Mutations of a minibinder against an Aureivirga marina sorting domain protein

The target was a T9SS type B sorting domain-containing protein from Aureivirga marina, and the sequence used may represent a single domain of it. The binding site combined a surface of β-strands with an adjoining loop, and the binder was a helical protein of 77 residues.

Target sequence: GGGCENPVLAFGVIDFPKYFTPNNDGIHDVWKIQGLESGDYESIEIYIFDRYGKVITKLDPQTGWNGLSLRGNPLPSTDYWFTLDIVKKVGRLDDGSAVNRRFTRKGHFSLIRR

Starting binder sequence: SEEEELSPELLRIYLDFVSFMISYIKRKAKSRKVKRLIKEVEKAIEEAKKNPKKVKKLRKLMKKLWDAFDEEEEEES

Computed backbone of the complex, before any changes:
């Protein structure tokens, strides 16, 4: 039926990996939010923070994060935190104007150097 | 070392993020030490909203809180 409206369902499946291992072996070398490339998004903003709240980088959703500081130095094995802020077109009004919904998510993941 | 003062946009993002972290820790906190530190951080968040230079103090308190919380989690295991 058409009576149930859940804003989360409007964004499809977005997956947030719980860890990554940036050791350049071709496996889990970057941390990347999954599912963003399949959507018709008006905007995507992603920030990575250390556990103390310092902004590490603004993340490119297509490339992900390789575990380096902005200066290119390897960051330590610990938890890191993110914010995701996206705007998606979810419909149109009768006059053709876009109806947009904002979705925000915060979370954390582990950087593991083996 | 100390960072330069955050822009208004980055300050808003930072404070929203720290508030989220505090909510996460608060949900899991057990000891009086960790709970007391949470209250100190909450107060420091409000101070930083009024005076961005207080972010340095807030960051130091966040490190203190994480250290105490990590010790609590280790004792649980």
């Amino acid at each position: 039926g058409g009576g149930c409206e859940n804003p989360v369902l409007a964004f499809g499946v977005i997956d947030f990996p719980k860890y990554f291992t940036p050791n350049n072996d071709g496996i889990h070398d970057v941390w990347k939010i999954q599912g963003l490339e399949s959507g018709d998004y008006e905007s995507i903003e992603i920030y990575i923070f250390d556990r103390y709240g310092k902004v590490i980088t603004k993340l490119d959703p297509q490339t992900g994060w390789n575990g380096l500081s902005l200066r290119g130095n390897p960051l330590p094995s610990t938890d890191y935190w993110f914010t995701l802020d996206i705007v998606k077109k979810v419909g149109r009004l009768d006059d053709g104007s876009a109806v947009n919904r904002r979705f925000t998510r915060k979370g954390h993941f582990s950087l593991i150097r083996r | 070392s100390e960072e330069e003062e955050l822009s208004p946009e980055l300050l808003r993002i930072y404070l929203d993020f720290v508030s989220f972290m505090i909510s996460y820790i608060k949900r899991k906190a057990k000891s009086r030490k960790v709970k007391r530190l949470i209250k100190e951080v909450e107060k420091a968040i409000e101070e930083a909203k009024k005076n961005p230079k207080k972010v340095k103090k807030l960051r130091k308190l966040m490190k203190k809180l994480w250290d105490a919380f990590d010790e609590e989690e280790e004792e649980e295991s």

In the starting model, the binder's helix 1 lay across target strand residues Tyr47, Phe49, Trp81, Lys106 and Gly107, while helix 3 met Arg51 and Tyr52 in the target's loop. All structures and binding outcomes described here were computed, and none was measured experimentally. Each round mutated the current lead, initially the starting binder, and was judged against it.

Round 1 put tryptophan in place of Phe20 in helix 1 and leucine in place of Trp66 in helix 3. Phe20 had rested against target Trp81, Lys106 and Gly107. Trp66 had touched target Arg51, Tyr52 and Trp81 and formed a hydrogen bond to the Arg51 backbone. Predicted target engagement was reduced, and the mutations were dropped. The complex could not be modelled with confidence, so neither change could be singled out as the cause.

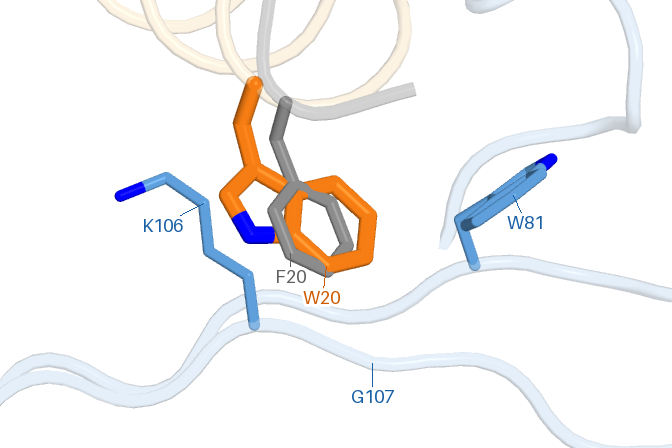
Tryptophan in place of binder Phe20 near target Trp81, Lys106 and Gly107, with the old side chain in gray, the new one in orange and target residues in blue. Dashes in these pictures mark polar contacts in a single prediction; the text goes by what most predictions agree on, which may be fewer bonds.

Round 2 tested tyrosine in place of Asp70, a helix 3 residue that formed a salt bridge with target Arg51. Next to the current lead, the variant was predicted to bind less well, and it was set aside. No reliable binding arrangement emerged, but a neutral tyrosine cannot replace the charge pairing, which probably accounted for the decline.

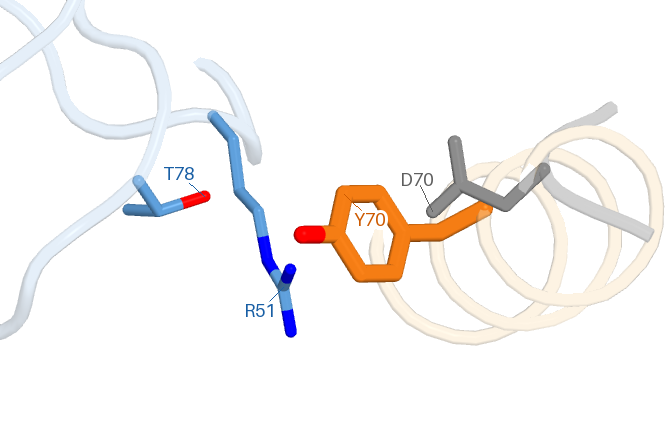
Tyrosine in place of binder Asp70, with target Arg51 and Thr78.

Round 3 introduced valine in place of Leu10 and alanine in place of Ile13, both in helix 1. Each original side chain had contacted target Tyr47, and Ile13 also reached target Phe49. The variant lost on predicted affinity and was not kept. Its placement on the target was uncertain, although shortening both side chains may have left too little nonpolar surface to cover these aromatic rings.

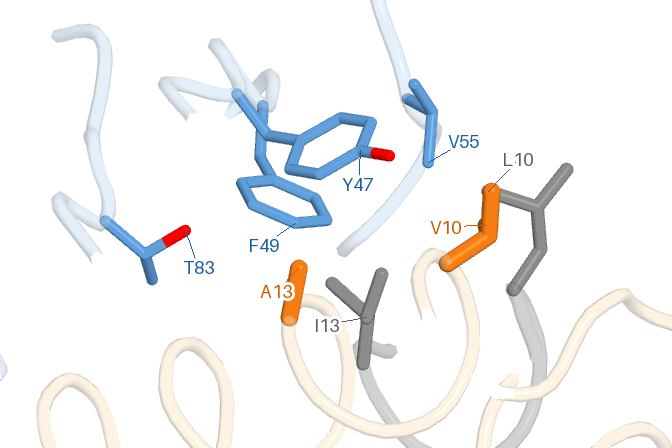
Valine in place of binder Leu10 and alanine in place of Ile13, with target Tyr47, Phe49, Val55 and Thr83.

Round 4 combined asparagine in place of Leu10, the neighbor of target Tyr47, with tryptophan in place of Met21, which lay against target Arg51 and Trp81 from helix 1. The pair was predicted to make the binder less sticky and was discarded. There was no dependable model to inspect. A polar amide at a nonpolar contact, or a bulky ring replacing a flexible chain, could have been responsible.

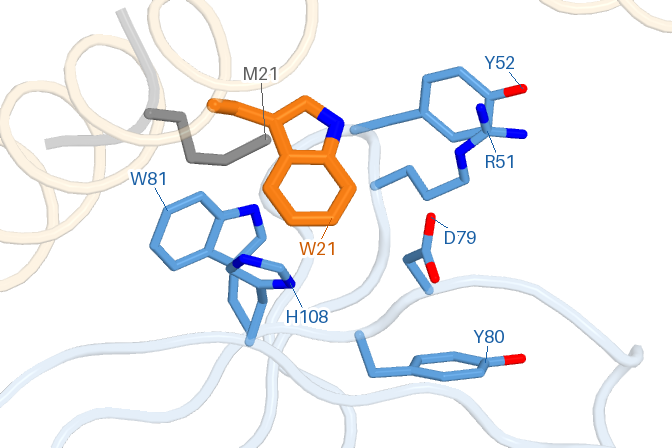
Tryptophan in place of binder Met21, with target residues including Arg51, Tyr52 and Trp81.

Round 5 paired histidine in place of Tyr14, which touched target Gly53 from helix 1, with tryptophan in place of Phe20, beside target Trp81, Lys106 and Gly107. Computed affinity was similar to that of the current lead, which was retained. His14 stayed against Gly53 and added a hydrogen bond to its backbone, while Trp20 kept all the partners of phenylalanine. Binder Tyr24 gained a hydrogen bond to target His108 and binder Met62 met target Tyr52, but binder Leu10 left target Tyr47. The gains and loss may have balanced, and position 20 evidently had room for a larger aromatic ring in this combination.

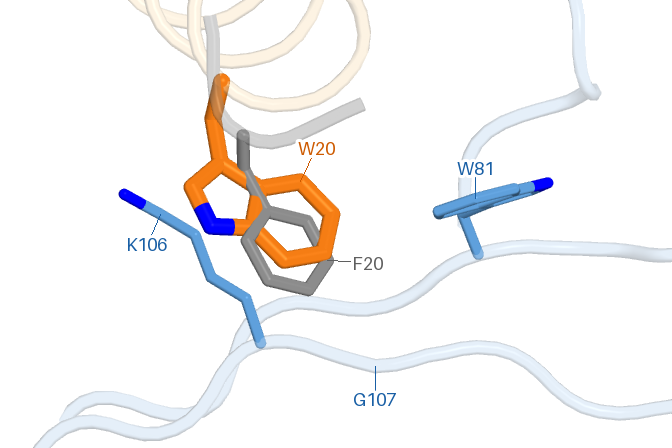
Tryptophan in place of binder Phe20, with target Trp81, Lys106 and Gly107.

Round 6 placed valine in place of Ile13, which had contacted target Tyr47 and Phe49. The binder's modelled hold on the target was essentially unchanged, and the mutation was not adopted. Val13 kept Phe49 but no longer reached Tyr47, suggesting that this particular contact with Tyr47 contributed little.

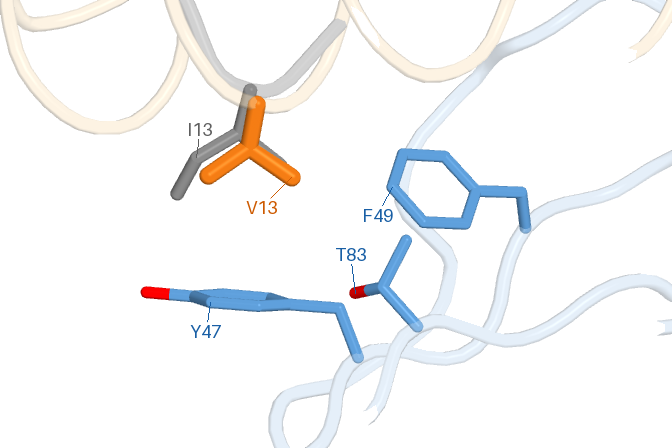
Valine in place of binder Ile13, with target Tyr47, Phe49 and Thr83.

Round 7 used histidine in place of Glu9 and glutamine in place of Trp66. Glu9, in helix 1, sat near the like charge of target Glu45, and Trp66 bridged target Arg51, Tyr52 and Trp81. Predicted engagement fell, so the current lead stood. The variant found no convincing position on the target. Any relief of charge repulsion may have been outweighed by exchanging a large hydrophobic side chain for a polar one.

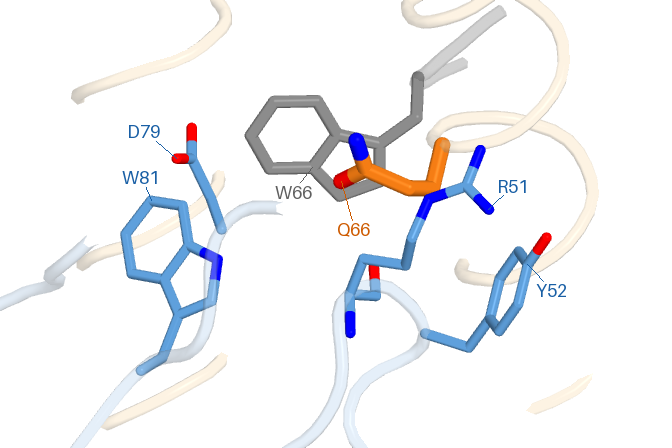
Glutamine in place of binder Trp66, with target Arg51, Tyr52, Asp79 and Trp81.

Round 8 brought isoleucine in place of Leu10, which touched target Tyr47, and arginine in place of Lys63, which touched target Tyr52 from helix 3. The variant was predicted to bind about as well as the current lead and did not replace it. Arg63 preserved the Tyr52 contact, whereas Ile10 made no persistent contact. Binder Ile13 lost target Tyr47 and Phe49, and binder Glu9 moved away from target Glu45. Reduced repulsion may have offset the lost packing, or this end of helix 1 may have mattered only modestly.

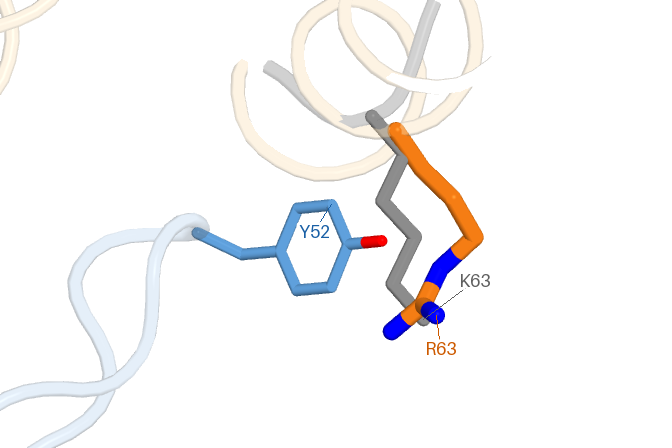
Arginine in place of binder Lys63, with target Tyr52.

Round 9 introduced isoleucine in place of Phe17 and glutamate in place of Lys63. Phe17, in helix 1, had lain against target Phe49, Gly53 and Trp81, and Lys63 against target Tyr52. The variant won on predicted affinity by a large margin and became the current lead. Ile17 kept Phe49 and Trp81 while exchanging Gly53 for target Thr83, and Glu63 still contacted Tyr52. The branched side chain may have fitted the strand surface better than a flat ring, and a negative charge may have suited a loop bearing target Arg51 and Lys54. The two contributions were not separated.

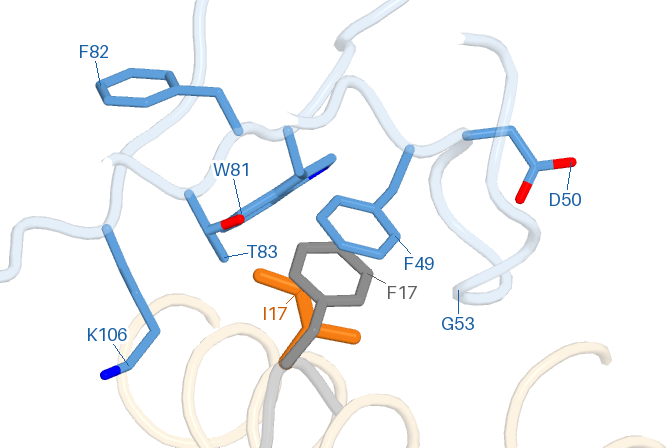
Isoleucine in place of binder Phe17, with target residues including Phe49, Gly53, Trp81 and Thr83.

Round 10 tested tryptophan in place of Asp16, a helix 1 residue that only grazed target Lys106, together with glutamine in place of Trp66, beside target Arg51, Tyr52 and Trp81. The binder was computed to be less sticky, and both mutations were dropped. Trp16 reached target Thr83, Thr104 and Lys106, and binder Met21 gained target Tyr52 and Gly53. Gln66 kept Arg51 and Tyr52 but lost Trp81 and the backbone hydrogen bond. The added contacts thus brought no net benefit, possibly because glutamine was too polar for its surroundings or because an acidic residue near Lys106 had been removed.

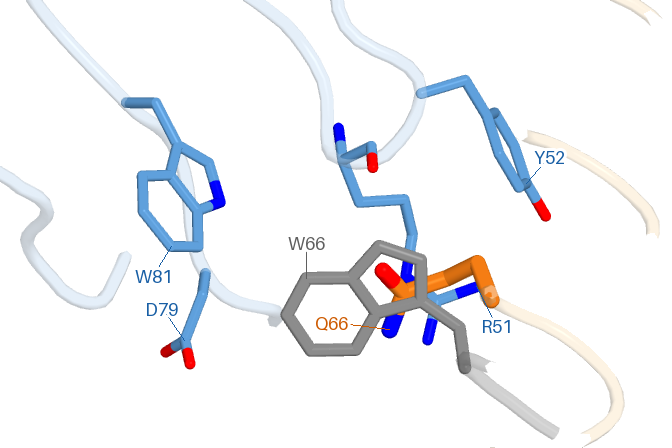
Glutamine in place of binder Trp66, with target Arg51, Tyr52, Asp79 and Trp81.

Round 11 put aspartate in place of Phe20 and leucine in place of Met21. Both original residues had contacted target Trp81, with Phe20 also meeting target Lys106 and Gly107, and Met21 target Arg51. Predicted affinity was far lower, and the variant was rejected. No trustworthy complex was obtained. Placing a small charged group where an aromatic ring had packed was a plausible cause, though leucine may have contributed.

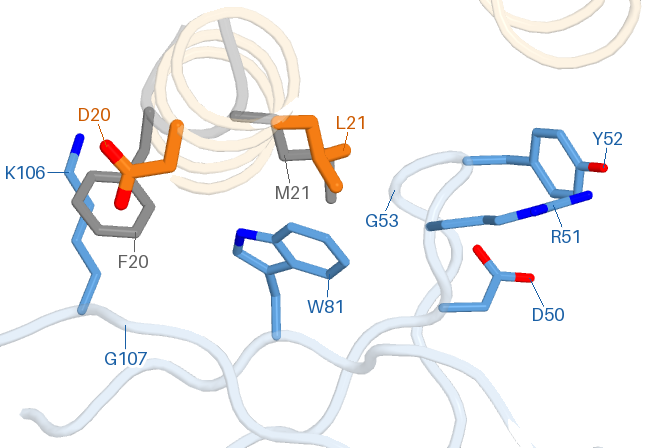
Aspartate in place of binder Phe20 and leucine in place of Met21, with target residues including Arg51, Trp81, Lys106 and Gly107.

Round 12 examined isoleucine in place of Phe20, the ring against target Trp81, Lys106 and Gly107. The predicted hold on the target was much weaker, and phenylalanine stayed. Ile20 touched Trp81 and Lys106 but missed Gly107. Hydrophobicity alone seemed insufficient here, perhaps because a broad, flat ring was needed to cover the backbone exposed at the glycine.

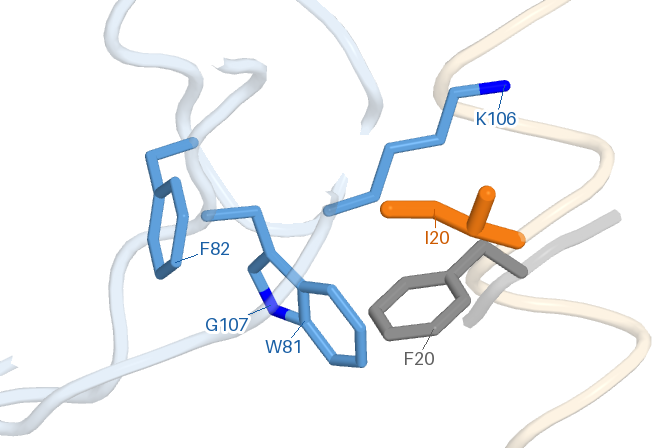
Isoleucine in place of binder Phe20, with target Trp81, Phe82, Lys106 and Gly107.

Round 13 placed histidine in place of Ile17, which contacted target Phe49, Trp81 and Thr83. Modelled engagement was sharply reduced, and the mutation was not kept. His17 touched the same residues, so the contacts alone did not explain the result. Burying a polar imidazole between aromatic side chains may have cost it favorable interactions with water.

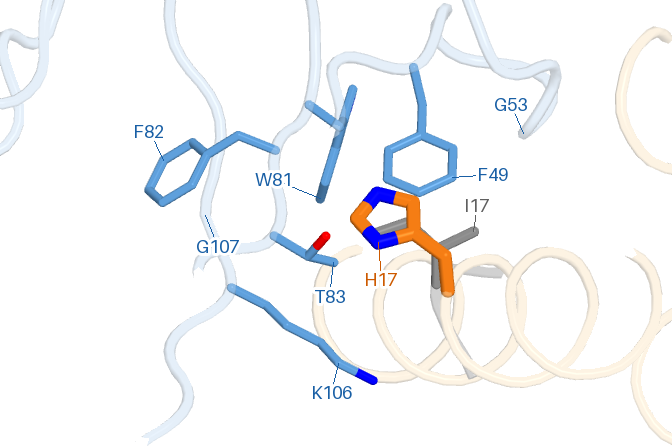
Histidine in place of binder Ile17, with target residues including Phe49, Trp81 and Thr83.

Round 14 tested asparagine in place of Phe20, again at the patch formed by target Trp81, Lys106 and Gly107. The variant was predicted to bind far worse than the current lead and was discarded. Asn20 formed a hydrogen bond to Trp81 and touched Lys106, but no longer packed against Trp81 or Gly107. The polar bond apparently could not compensate for the missing ring.

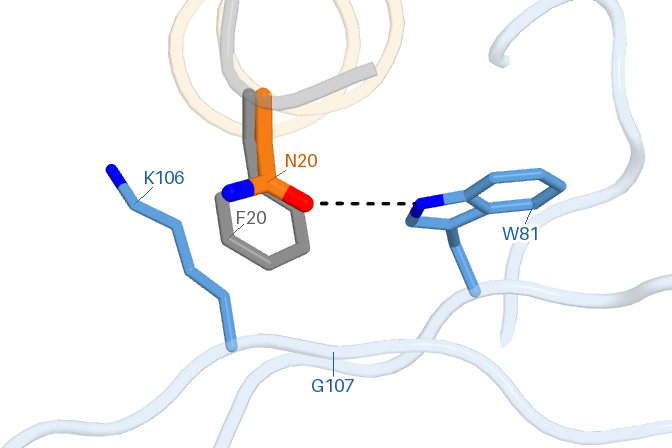
Asparagine in place of binder Phe20, with target Trp81, Lys106 and Gly107.

Round 15 combined valine in place of Ile17, which met target Phe49, Trp81 and Thr83, with aspartate in place of Phe20, which met target Trp81, Lys106 and Gly107. The variant lost heavily on predicted affinity, leaving the current lead in place. Val17 lost Thr83, which binder Ile13 picked up. Asp20 hydrogen bonded to Trp81 and touched both it and Lys106, but not Gly107. Binder Tyr24 gained a hydrogen bond to target Asp79, while binder Glu9 approached the like charge of target Asp85. Given rounds 12 and 14, removal of the ring was probably enough to explain the result, so the effect of valine remained unknown.

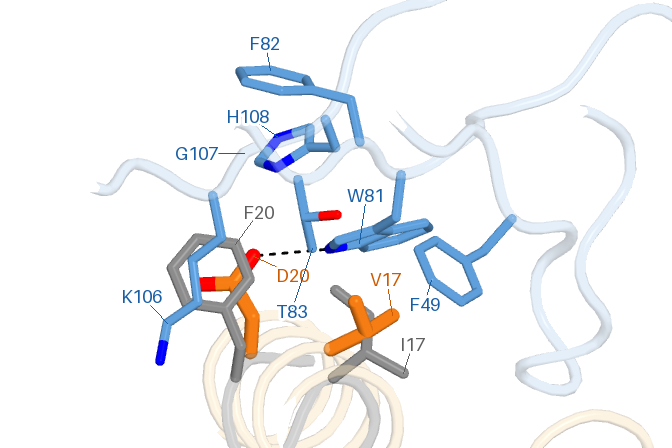
Valine in place of binder Ile17 and aspartate in place of Phe20, with target residues including Phe49, Trp81, Thr83, Lys106 and Gly107.

Round 16 returned to tyrosine in place of Asp70, the salt bridge partner of target Arg51, now in the lead carrying Ile17 and Glu63. The binder was predicted to be less sticky, and aspartate was retained. Tyr70 lay against Arg51 without any charge pairing. Together with round 2, this suggested that the arginine was better served by a carboxylate than by a ring.

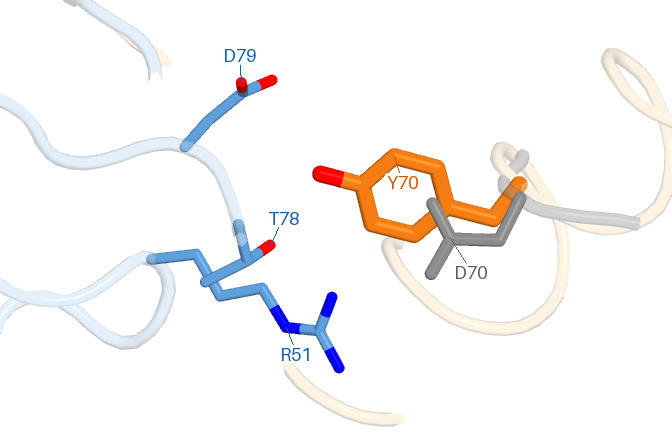
Tyrosine in place of binder Asp70, with target Arg51, Thr78 and Asp79.

Round 17 introduced methionine in place of Trp66, which had contacted target Arg51, Tyr52 and Trp81 and hydrogen bonded to the Arg51 backbone. Computed affinity was higher, and the variant became the current lead. Met66 touched only Tyr52, but binder Met21 gained target Tyr52 and Gly53, and binder Asp67 formed a hydrogen bond to Tyr52. The tryptophan's hydrogen bond was therefore dispensable. A flexible, unbranched, nonpolar chain may have let the loop settle more comfortably than the rigid indole did. Leucine and glutamine, branched and polar respectively, had only been tested alongside other mutations.

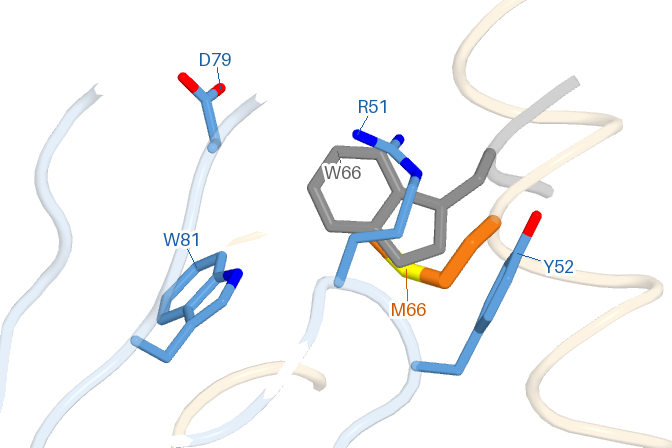
Methionine in place of binder Trp66, with target Arg51, Tyr52, Asp79 and Trp81.

Round 18 used valine in place of Tyr14, which touched target Gly53, and serine in place of Ala44, a helix 2 residue with no persistent target contact. The predicted hold on the target was stronger, and both mutations were carried forward. Val14 only brushed target Phe49, Gly53 and Val55, and Ser44 made no lasting contact. Binder Leu10 gained target Val55, binder Ile17 reached target Lys106, and binder Met62 met target Tyr52, while the contacts that Met21 and Asp67 had acquired in round 17 disappeared. A smaller residue at position 14 may have allowed helix 1 to reseat, although an indirect effect of serine could not be excluded.

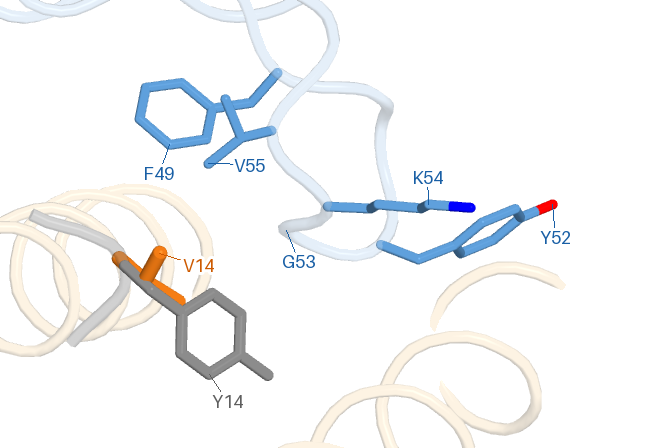
Valine in place of binder Tyr14, with target residues including Phe49, Gly53 and Val55.

The variant from round 18 was the best design overall, differing from the start by Val14, Ile17, Ser44, Glu63 and Met66. Its interface was modelled with confidence, and its predicted binding was far better than that of the starting binder.

Final binder sequence: SEEEELSPELLRIVLDIVSFMISYIKRKAKSRKVKRLIKEVEKSIEEAKKNPKKVKKLRKLMEKLMDAFDEEEEEES

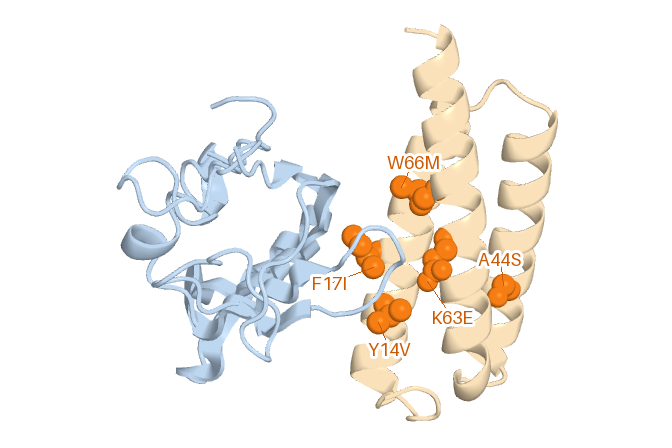
The final complex, with the target in pale blue, the binder in pale orange and side chains that differ from the start as orange spheres.

Overall, the predictions favored a nonpolar helix 1 face centered on target Trp81. Binder position 20 called for an aromatic ring spanning target Trp81, Lys106 and Gly107, with phenylalanine retained and tryptophan tolerated in one combination. Position 17 was best served by isoleucine against target Phe49, Trp81 and Thr83, flanked along the helix by Met21 and Tyr24 on Trp81. Binder Leu10 and Ile13 covered target Tyr47 and accepted some conservative changes, while the small Val14 accompanied a predicted gain. At the target loop, the models favored methionine at binder position 66 against Arg51 and Tyr52, and aspartate at 70 to pair with Arg51. Binder Met62 and Glu63 also lay on Tyr52, and Arg59 on target Lys54, although their individual worth was not established. The predictions argued against nonaromatic residues at 20, histidine at 17, removing the charge at 70 and shortening positions 10 and 13 together. They also cautioned against assuming that extra contacts or hydrogen bonds would make up for a poorer nonpolar fit.